Editing a nanobody against a bacterial DUF488 domain-containing protein

The target is a bacterial DUF488 domain-containing protein.

Target sequence: MKLFTIGFSGKSAEEFFNLLTRNNIQKVIDIRLNNKSQLAGFTNIKHFPYFLKLHGIKYEHNKLFFPTEELLKNYKNKKITWEEYENIFLNLLKERKIEDKININDFENAVLLCSEKTADKCHRRLSAEYLKKFFNIEIIHL

Starting nanobody, numbered sequentially along the chain: DVQLQESGGGLVQAGGSLRLSCAASGSISSFEVLGWWRQAPGKEREFVARISSGGVTNLADSVKGRFTISIDSAENTLALQMNRLKPEDTAVYYCFARSDRSYWGQGTQVTVSS

A model of the two together, with the target as the first chain:
């Protein structure tokens, strides 16, 4: 099965929604710790579910995949490297036993959402790669 | 249990027009998304056009300005009006509908000759 990821930074609303609709996305799984920031723009929780509904796309905010506030803060303040963030976040997913708490079929035609322009230094990539260890997944970064 | 059946495919010369229709066994208004996808030989199935229950339409860049997607409520059908057809539009065209799960038609062949 295909599992998609997407970031909104650097994309117009038109570009973002075209990527979702052209890939037959039925649900956005928001894995951001904070979805209420003014910097979220069209992805702010105040507006985003309505825009998705207009396109026939469902919205879910899934806390199983959130970084902790401390982890995110330490990385943003440069107290830890990306490699340290990566190890801590992967251990967090392991400790949460997320593979036992999800139904992988709920991720079919779904997209993991975070803010970063690219997936290389984003927890959306780590989350997708973690799930691939347990399920037959092809990862597609939009 | 939902059945989708395409019609209106065929052979047409470049620059011509075709209108595809898709009949549904259930109410077409019950779906969150209705659309058309196509597959050319040796290529993956690609998006053409969709319309959501919220009234939003989306078209692939390659067909923008040439194709129009619509719903005929009286006939309970989804339609694709295809104008100014090009040889590159040659493909099997599939009707698509989504609610709690996805449904696909069997496809109709469109062949555009020069």
């Amino acid at each position: 099965m295909k599992l998609f990821t997407i970031g909104f930074s650097g994309k117009s609303a038109e570009e973002f929604f075209n990527l979702l609709t052209r890939n037959n996305i039925q649900k956005v799984i928001d894995i951001r710790l904070n979805n209420k920031s003014q910097l979220a723009g069209f992805t702010n929780i105040k507006h985003f579910p309505y825009f998705l509904k207009l396109h026939g796309i469902k919205y879910e905010h899934n806390k199983l995949f959130f970084p902790t506030e401390e982890l995110l803060k330490n990385y943003k303040n440069k107290k830890i490297t990306w490699e340290e963030y990566e190890n801590i976040f992967l251990n967090l997913l392991k400790e949460r036993k997320i593979e036992d708490k999800i139904n992988i079929n709920d991720f079919e035609n779904a997209v993991l959402l975070c803010s970063e322009k690219t997936a290389d230094k984003c927890h959306r990539r780590l989350s997708a790669e973690y799930l691939k260890k347990f399920f037959n997944i092809e990862i597609i970064h939009l | 249990d939902v059945q989708l059946q395409e019609s209106g495919g065929g052979l047409v010369q470049a620059g011509g027009s075709l209108r595809l229709s898709c009949a549904a066994s259930g109410s077409i208004s019950s779906f969150e998304v209705l659309g058309w996808w196509r597959q050319a030989p040796g290529k993956e199935r690609e998006f053409v056009a969709r319309i959501s229950s919220g009234g939003v339409t989306n078209l692939a860049d390659s067909v923008k300005g040439r194709f129009t997607i619509s719903i005929d409520s009286a006939e309970n059908t989804l339609a694709l009006q295809m104008n100014r057809l090009k040889p590159e539009d040659t493909a099997v065209y599939y009707c698509f509908a989504r609610s709690d799960r996805s449904y696909w038609g069997q496809g109709t062949q469109v062949t555009v000759s020069s």

All structures and binding effects described here are computed predictions, not laboratory measurements.

Problem: With histidine in place of Arg98 in CDR3, how does the binder compare with the reference, meaning the best design so far?

Solution: It is predicted to bind far worse. In the starting nanobody, Arg98 hydrogen-bonds to target Asn24 and the Gly56 backbone and lies against Gln26. The variant has no reliable pose, perhaps because histidine is too short to span these partners.

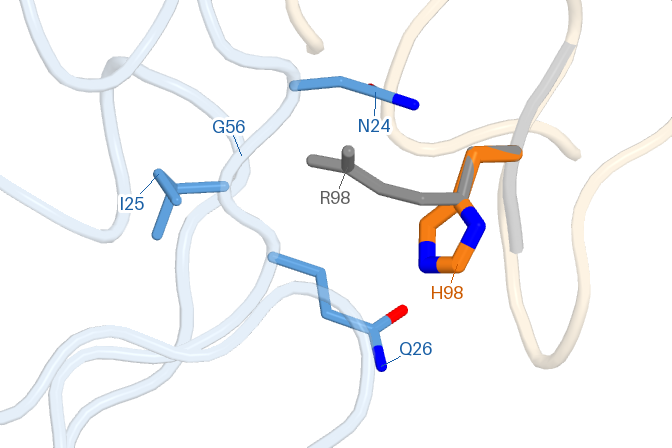
Histidine (orange) in place of Arg98 (gray), overlaid on the reference, with target Asn24, Gln26 and Gly56 (blue). Throughout, dashed lines are the polar contacts of just the one model drawn; some don't hold up in repeat predictions, and the text doesn't count them.

Problem: What do glutamine in place of Leu59 in CDR2, threonine in place of Phe96 in CDR3 and glutamine in place of Arg98 do to affinity?

Solution: They lower predicted affinity sharply. In the reference, the Leu59 backbone hydrogen-bonds to target Arg22, and Phe96 rests on target Asn24. No convincing complex emerges. Losing Arg98 is a plausible cause, but the edits cannot be separated.

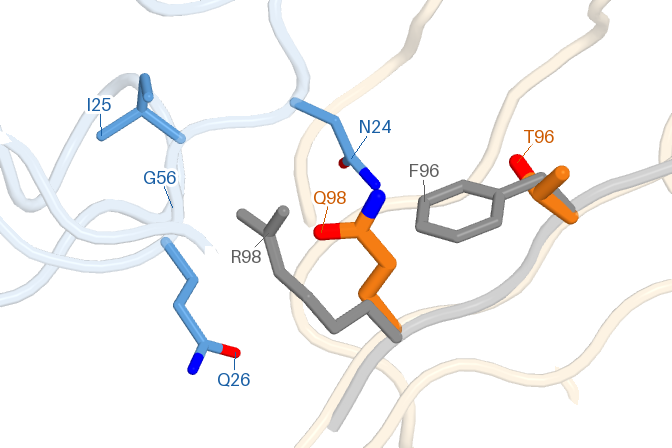
Glutamine in place of Arg98 and threonine in place of Phe96, overlaid near target Asn24, Gln26 and Gly56.

Problem: What happens to affinity when arginine is introduced in place of Asn58 in CDR2?

Solution: Modelled affinity falls steeply. Asn58 sits against target Thr21, and the variant cannot be placed with confidence. A long, positive side chain may crowd this spot or repel nearby target Arg22.

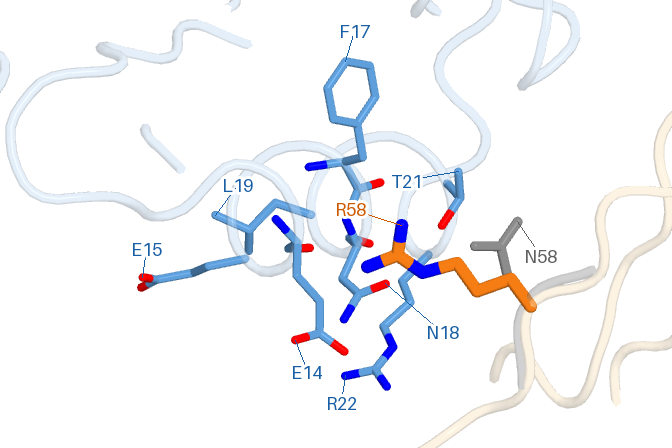
Arginine in place of Asn58, overlaid near target Asn18, Thr21 and Arg22.

Problem: Compared with the reference, does asparagine in place of Ser99 in CDR3 improve binding?

Solution: No, predicted binding is on a par. Ser99 only grazes target Lys58, and asparagine makes no lasting contact. Binder Asp100 gains a salt bridge to that lysine without evident benefit, and the edit is not kept.

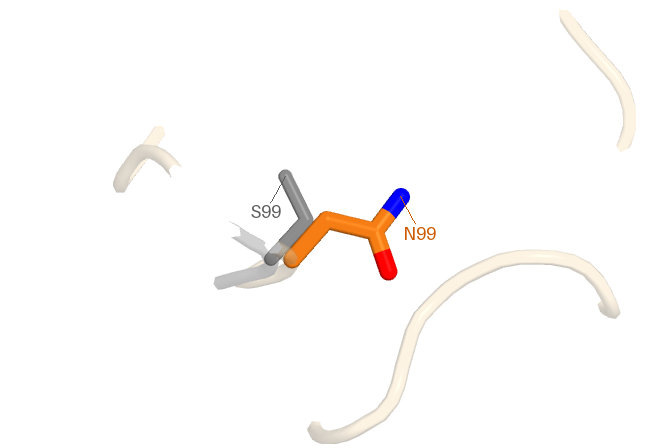
Asparagine in place of Ser99, with no target residue close enough to draw.

Problem: Does the design with arginine in place of Val56 in CDR2 hold the target more tightly?

Solution: Seemingly not; its predicted grip loosens greatly. Valine nestles against target Leu54 and His55, whereas arginine leaves the pose uncertain. This patch probably prefers a compact hydrophobic partner to a long, charged one.

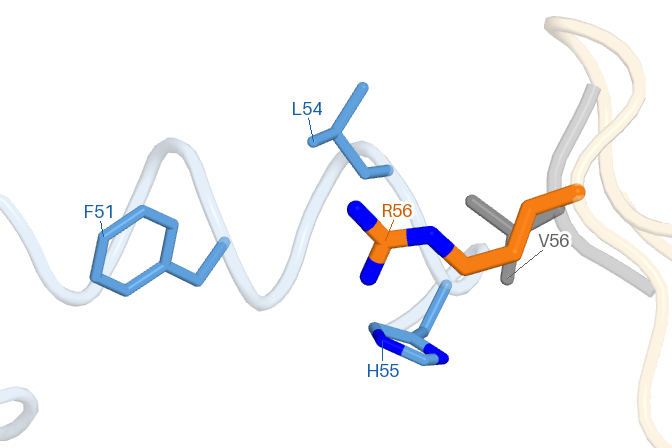
Arginine in place of Val56, overlaid near target Phe51, Leu54 and His55.

Problem: With histidine in place of both Arg50 and Gly54 in CDR2, and lysine in place of Arg98, how does binding compare with the reference?

Solution: It is predicted to be far worse, with no dependable pose. In the reference, Arg50 touches target Thr21 and hydrogen-bonds to the His55 backbone, while binder Gly54 brushes target Leu54. Lysine keeps the charge of Arg98 but lacks its branched hydrogen-bonding tip. That may matter, though either histidine could also be responsible.

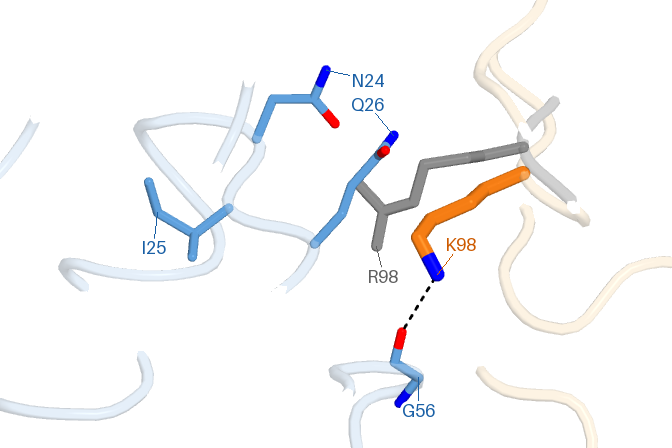
Lysine in place of Arg98, with target Asn24, Gln26 and Gly56.

Problem: What does tryptophan in place of Phe96 do to the binder's affinity?

Solution: It lowers computed affinity greatly. The phenyl ring lies against target Asn24, and the larger indole may not fit there, which would explain why the variant finds no settled position.

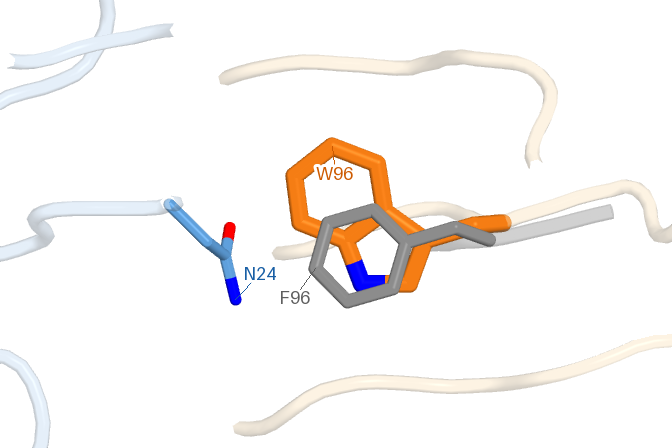
Tryptophan in place of Phe96, with target Asn24.

Problem: What happens to affinity with aspartate in place of Asn58?

Solution: Predicted affinity holds steady. Simple packing against target Thr21 gives way to a hydrogen bond with it and a salt bridge to Arg22. The cost of stripping water from the carboxylate may offset these gains. The starting nanobody remains the reference.

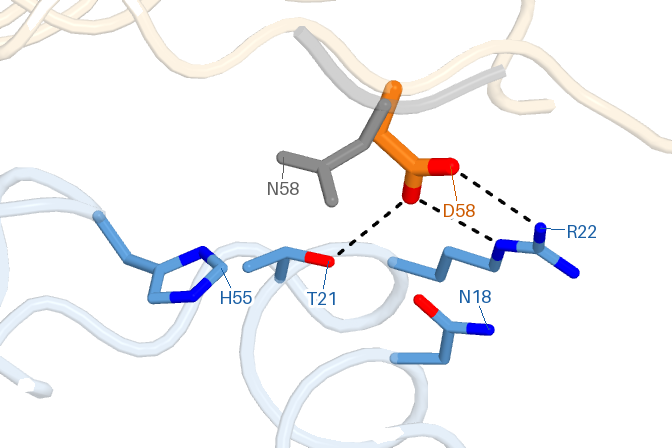
Aspartate in place of Asn58, with target Thr21 and Arg22.

Problem: Does binding improve with glutamate in place of Ser52 in CDR2, tyrosine in place of Leu59 and glutamate in place of Phe96?

Solution: No, predicted binding declines severely, and no trustworthy pose remains. Ser52 normally hydrogen-bonds to the backbone of target Leu54 and touches His55. Glutamate cannot donate such a bond, although the edits beside target Arg22 and Asn24 may also contribute.

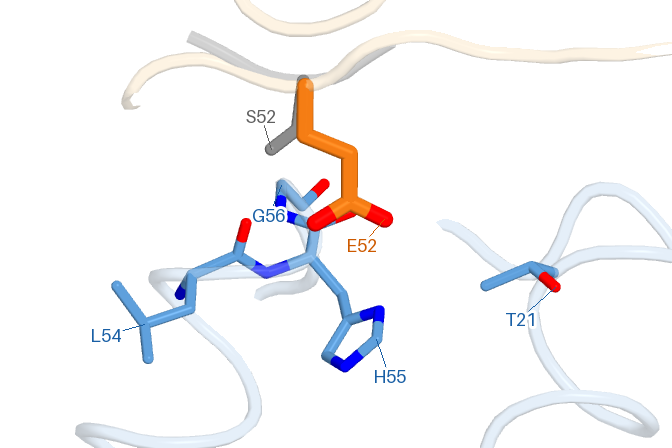
Glutamate in place of Ser52, overlaid near target Leu54 and His55.

Problem: Does the design with glutamine in place of Ser102 in CDR3 hold the target more tightly?

Solution: Seemingly yes, according to the prediction. Serine has no steady partner, while glutamine hydrogen-bonds to target Asn24, presumably thanks to its longer reach. This design becomes the reference.

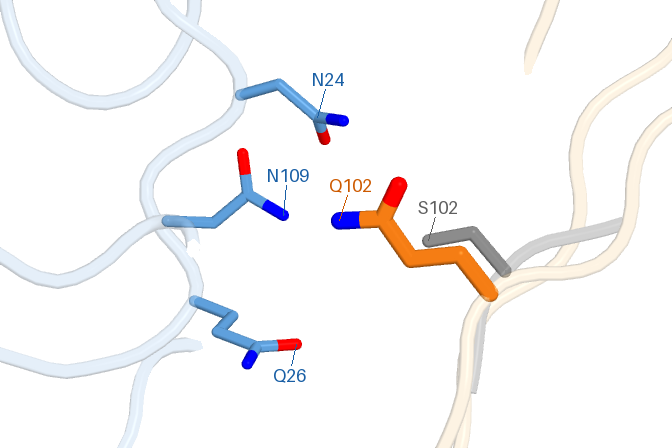
Glutamine in place of Ser102, with target Asn24 and Gln26.

Problem: With glutamine in place of Arg50, how does the binder compare with the reference?

Solution: It is predicted to bind better. Glutamine gives up the hydrogen bond to the backbone of target His55 but stays against Thr21, which the binder's framework residue Phe47 now also touches. A smaller, neutral side chain may let the surfaces settle closer. The edit is carried forward.

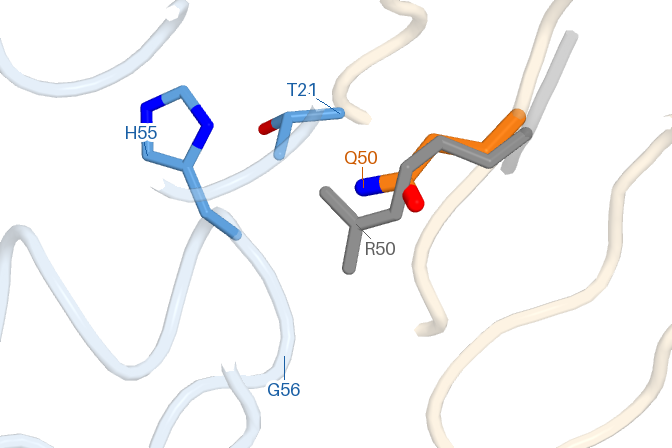
Glutamine in place of Arg50, with target Thr21 and His55.

Problem: What do isoleucine in place of both Val56 and Thr57, and threonine in place of Asn58, all in CDR2, do to affinity?

Solution: They raise predicted affinity. In the current reference Val56 touches only target Leu54, whereas Ile56 reaches His55 too. Binder position 58 stays against target Thr21, and position 57 has no stable contact before or after. Fuller hydrophobic packing may help, but no edit can be credited alone. All three are kept.

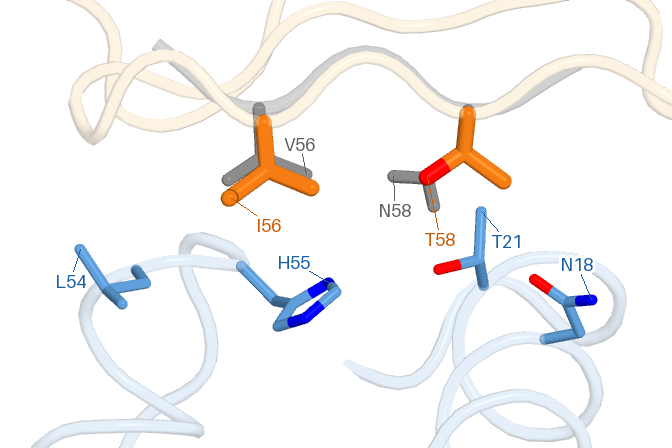
Threonine in place of Asn58 and isoleucine in place of Val56, with target Thr21, Leu54 and His55.

Problem: What happens to affinity when glutamate in place of Ser52 is the only edit?

Solution: Modelled affinity falls sharply, and the binder has no clear placement. The small hydroxyl of serine seems well suited to bonding with the target Leu54 backbone beside His55, where a longer, negative side chain probably fits poorly. Ser52 stays.

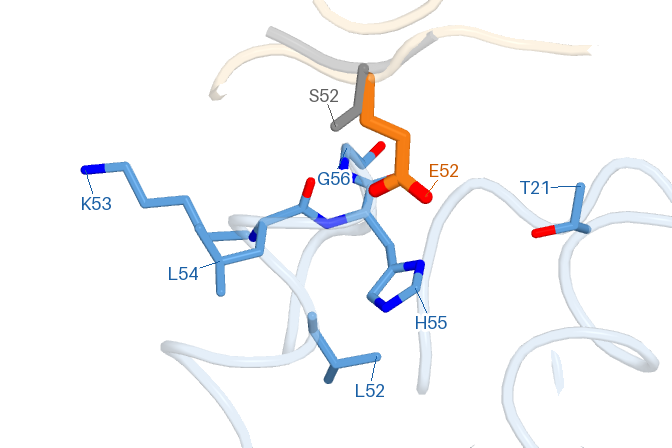
Glutamate in place of Ser52, overlaid near target Lys53, Leu54 and His55.

Problem: Compared with the reference, does serine in place of Phe96 improve binding?

Solution: Yes, predicted binding improves. By now Phe96 only skims target Asn24, and serine makes no steady contact. Elsewhere, framework Glu44 gains a salt bridge to target Lys2, while binder Arg98 loses its hydrogen bond to target Asn24. Removing the ring may permit a favorable shift, consistent with the poor showing of bulky tryptophan. Threonine and glutamate appear here only alongside other edits, so they do not test this idea. Ser96 joins the reference.

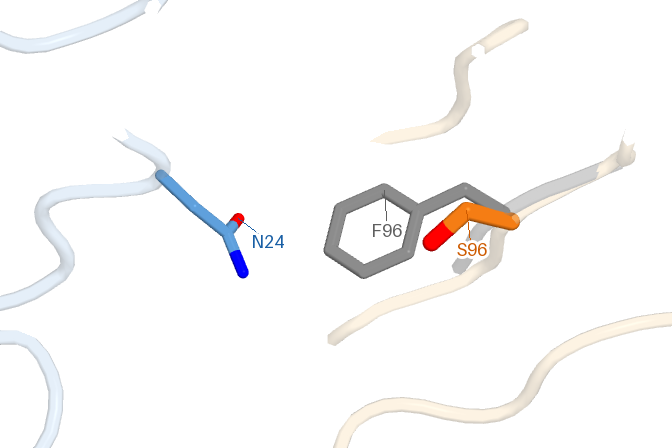
Serine in place of Phe96, with target Asn24.

Problem: Does the design with asparagine in place of Gln102 hold the target more tightly?

Solution: Seemingly not; its modelled grip is far looser. Gln102 now hydrogen-bonds to both Asn24 and Gln26 of the target, while asparagine keeps only the bond to Gln26. The same amide on a shorter stalk apparently cannot reach both, so Gln102 stays.

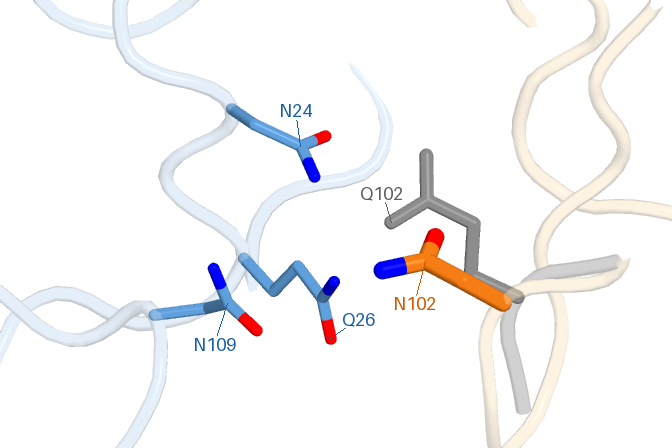
Asparagine in place of Gln102, with target Asn24 and Gln26.

Problem: With arginine in place of Gln50, alanine in place of Gly54 and asparagine in place of Gln102, how does binding compare with the reference?

Solution: It is predicted to be far worse. Arg50 regains its bond to the target His55 backbone, and Ala54 sits more fully against target Leu54. Binder Thr58 gains a hydrogen bond to target Thr21, and binder Asp61 a salt bridge to target Arg22. However, Asn102 again misses target Asn24, binder Phe47 leaves target Thr21, and binder Lys64 brings a like charge near target Arg22. Two edits undo favorable choices, which may explain the decline; the effect of alanine itself is unknown.

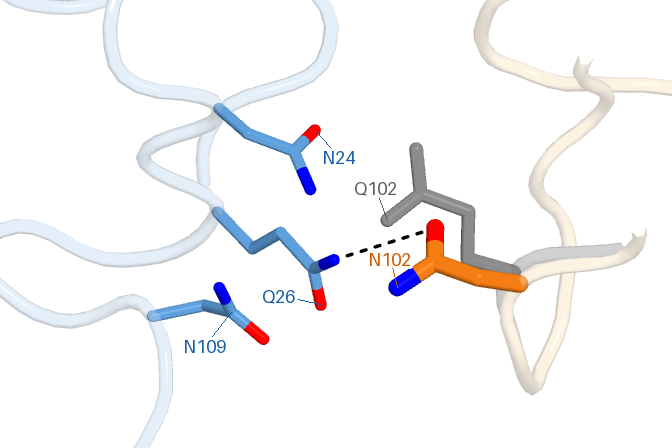
Asparagine in place of Gln102, with target Asn24, Gln26 and Asn109.

The best design overall carries Gln50, Ile56, Ile57, Thr58, Ser96 and Gln102. It has a confidently modelled interface and is predicted to bind far better than the starting nanobody.

Final sequence: DVQLQESGGGLVQAGGSLRLSCAASGSISSFEVLGWWRQAPGKEREFVAQISSGGIITLADSVKGRFTISIDSAENTLALQMNRLKPEDTAVYYCSARSDRQYWGQGTQVTVSS

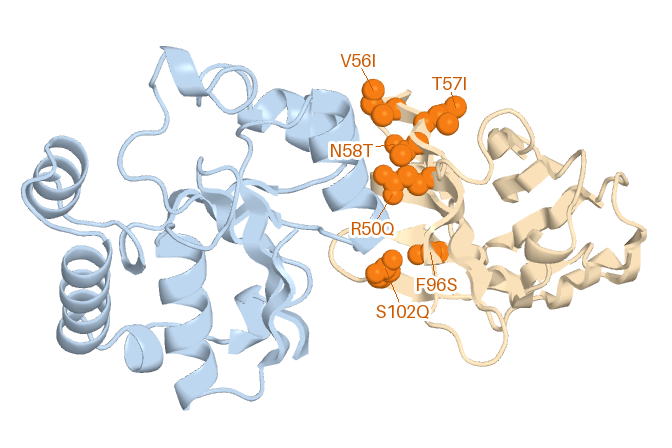
The final complex, with the target pale blue, the binder pale orange and side chains that differ from the start as orange spheres.

The predictions favor a binder that engages three parts of this target. At target Leu54 and His55, they favor a small hydrogen-bond donor, Ser52, beside a branched hydrophobic residue such as Ile56. At target Thr21 and Arg22, they favor aromatic Phe47 with neutral Gln50 and a compact residue at binder position 58. Around target Asn24, Gln26 and Gly56, they favor long polar side chains, Arg98 and Gln102, with framework Trp37 against Asn24 and a small serine at binder position 96. Salt bridges from binder Glu44 and Asp100 to target Lys2 and Lys58, respectively, complete the interface.

In the binder, the predictions disfavor arginine at 56 or 58, glutamate at 52, tryptophan at 96 and shorter side chains at 98 or 102. Fit and reach appear to matter more than simply adding hydrogen bonds or salt bridges.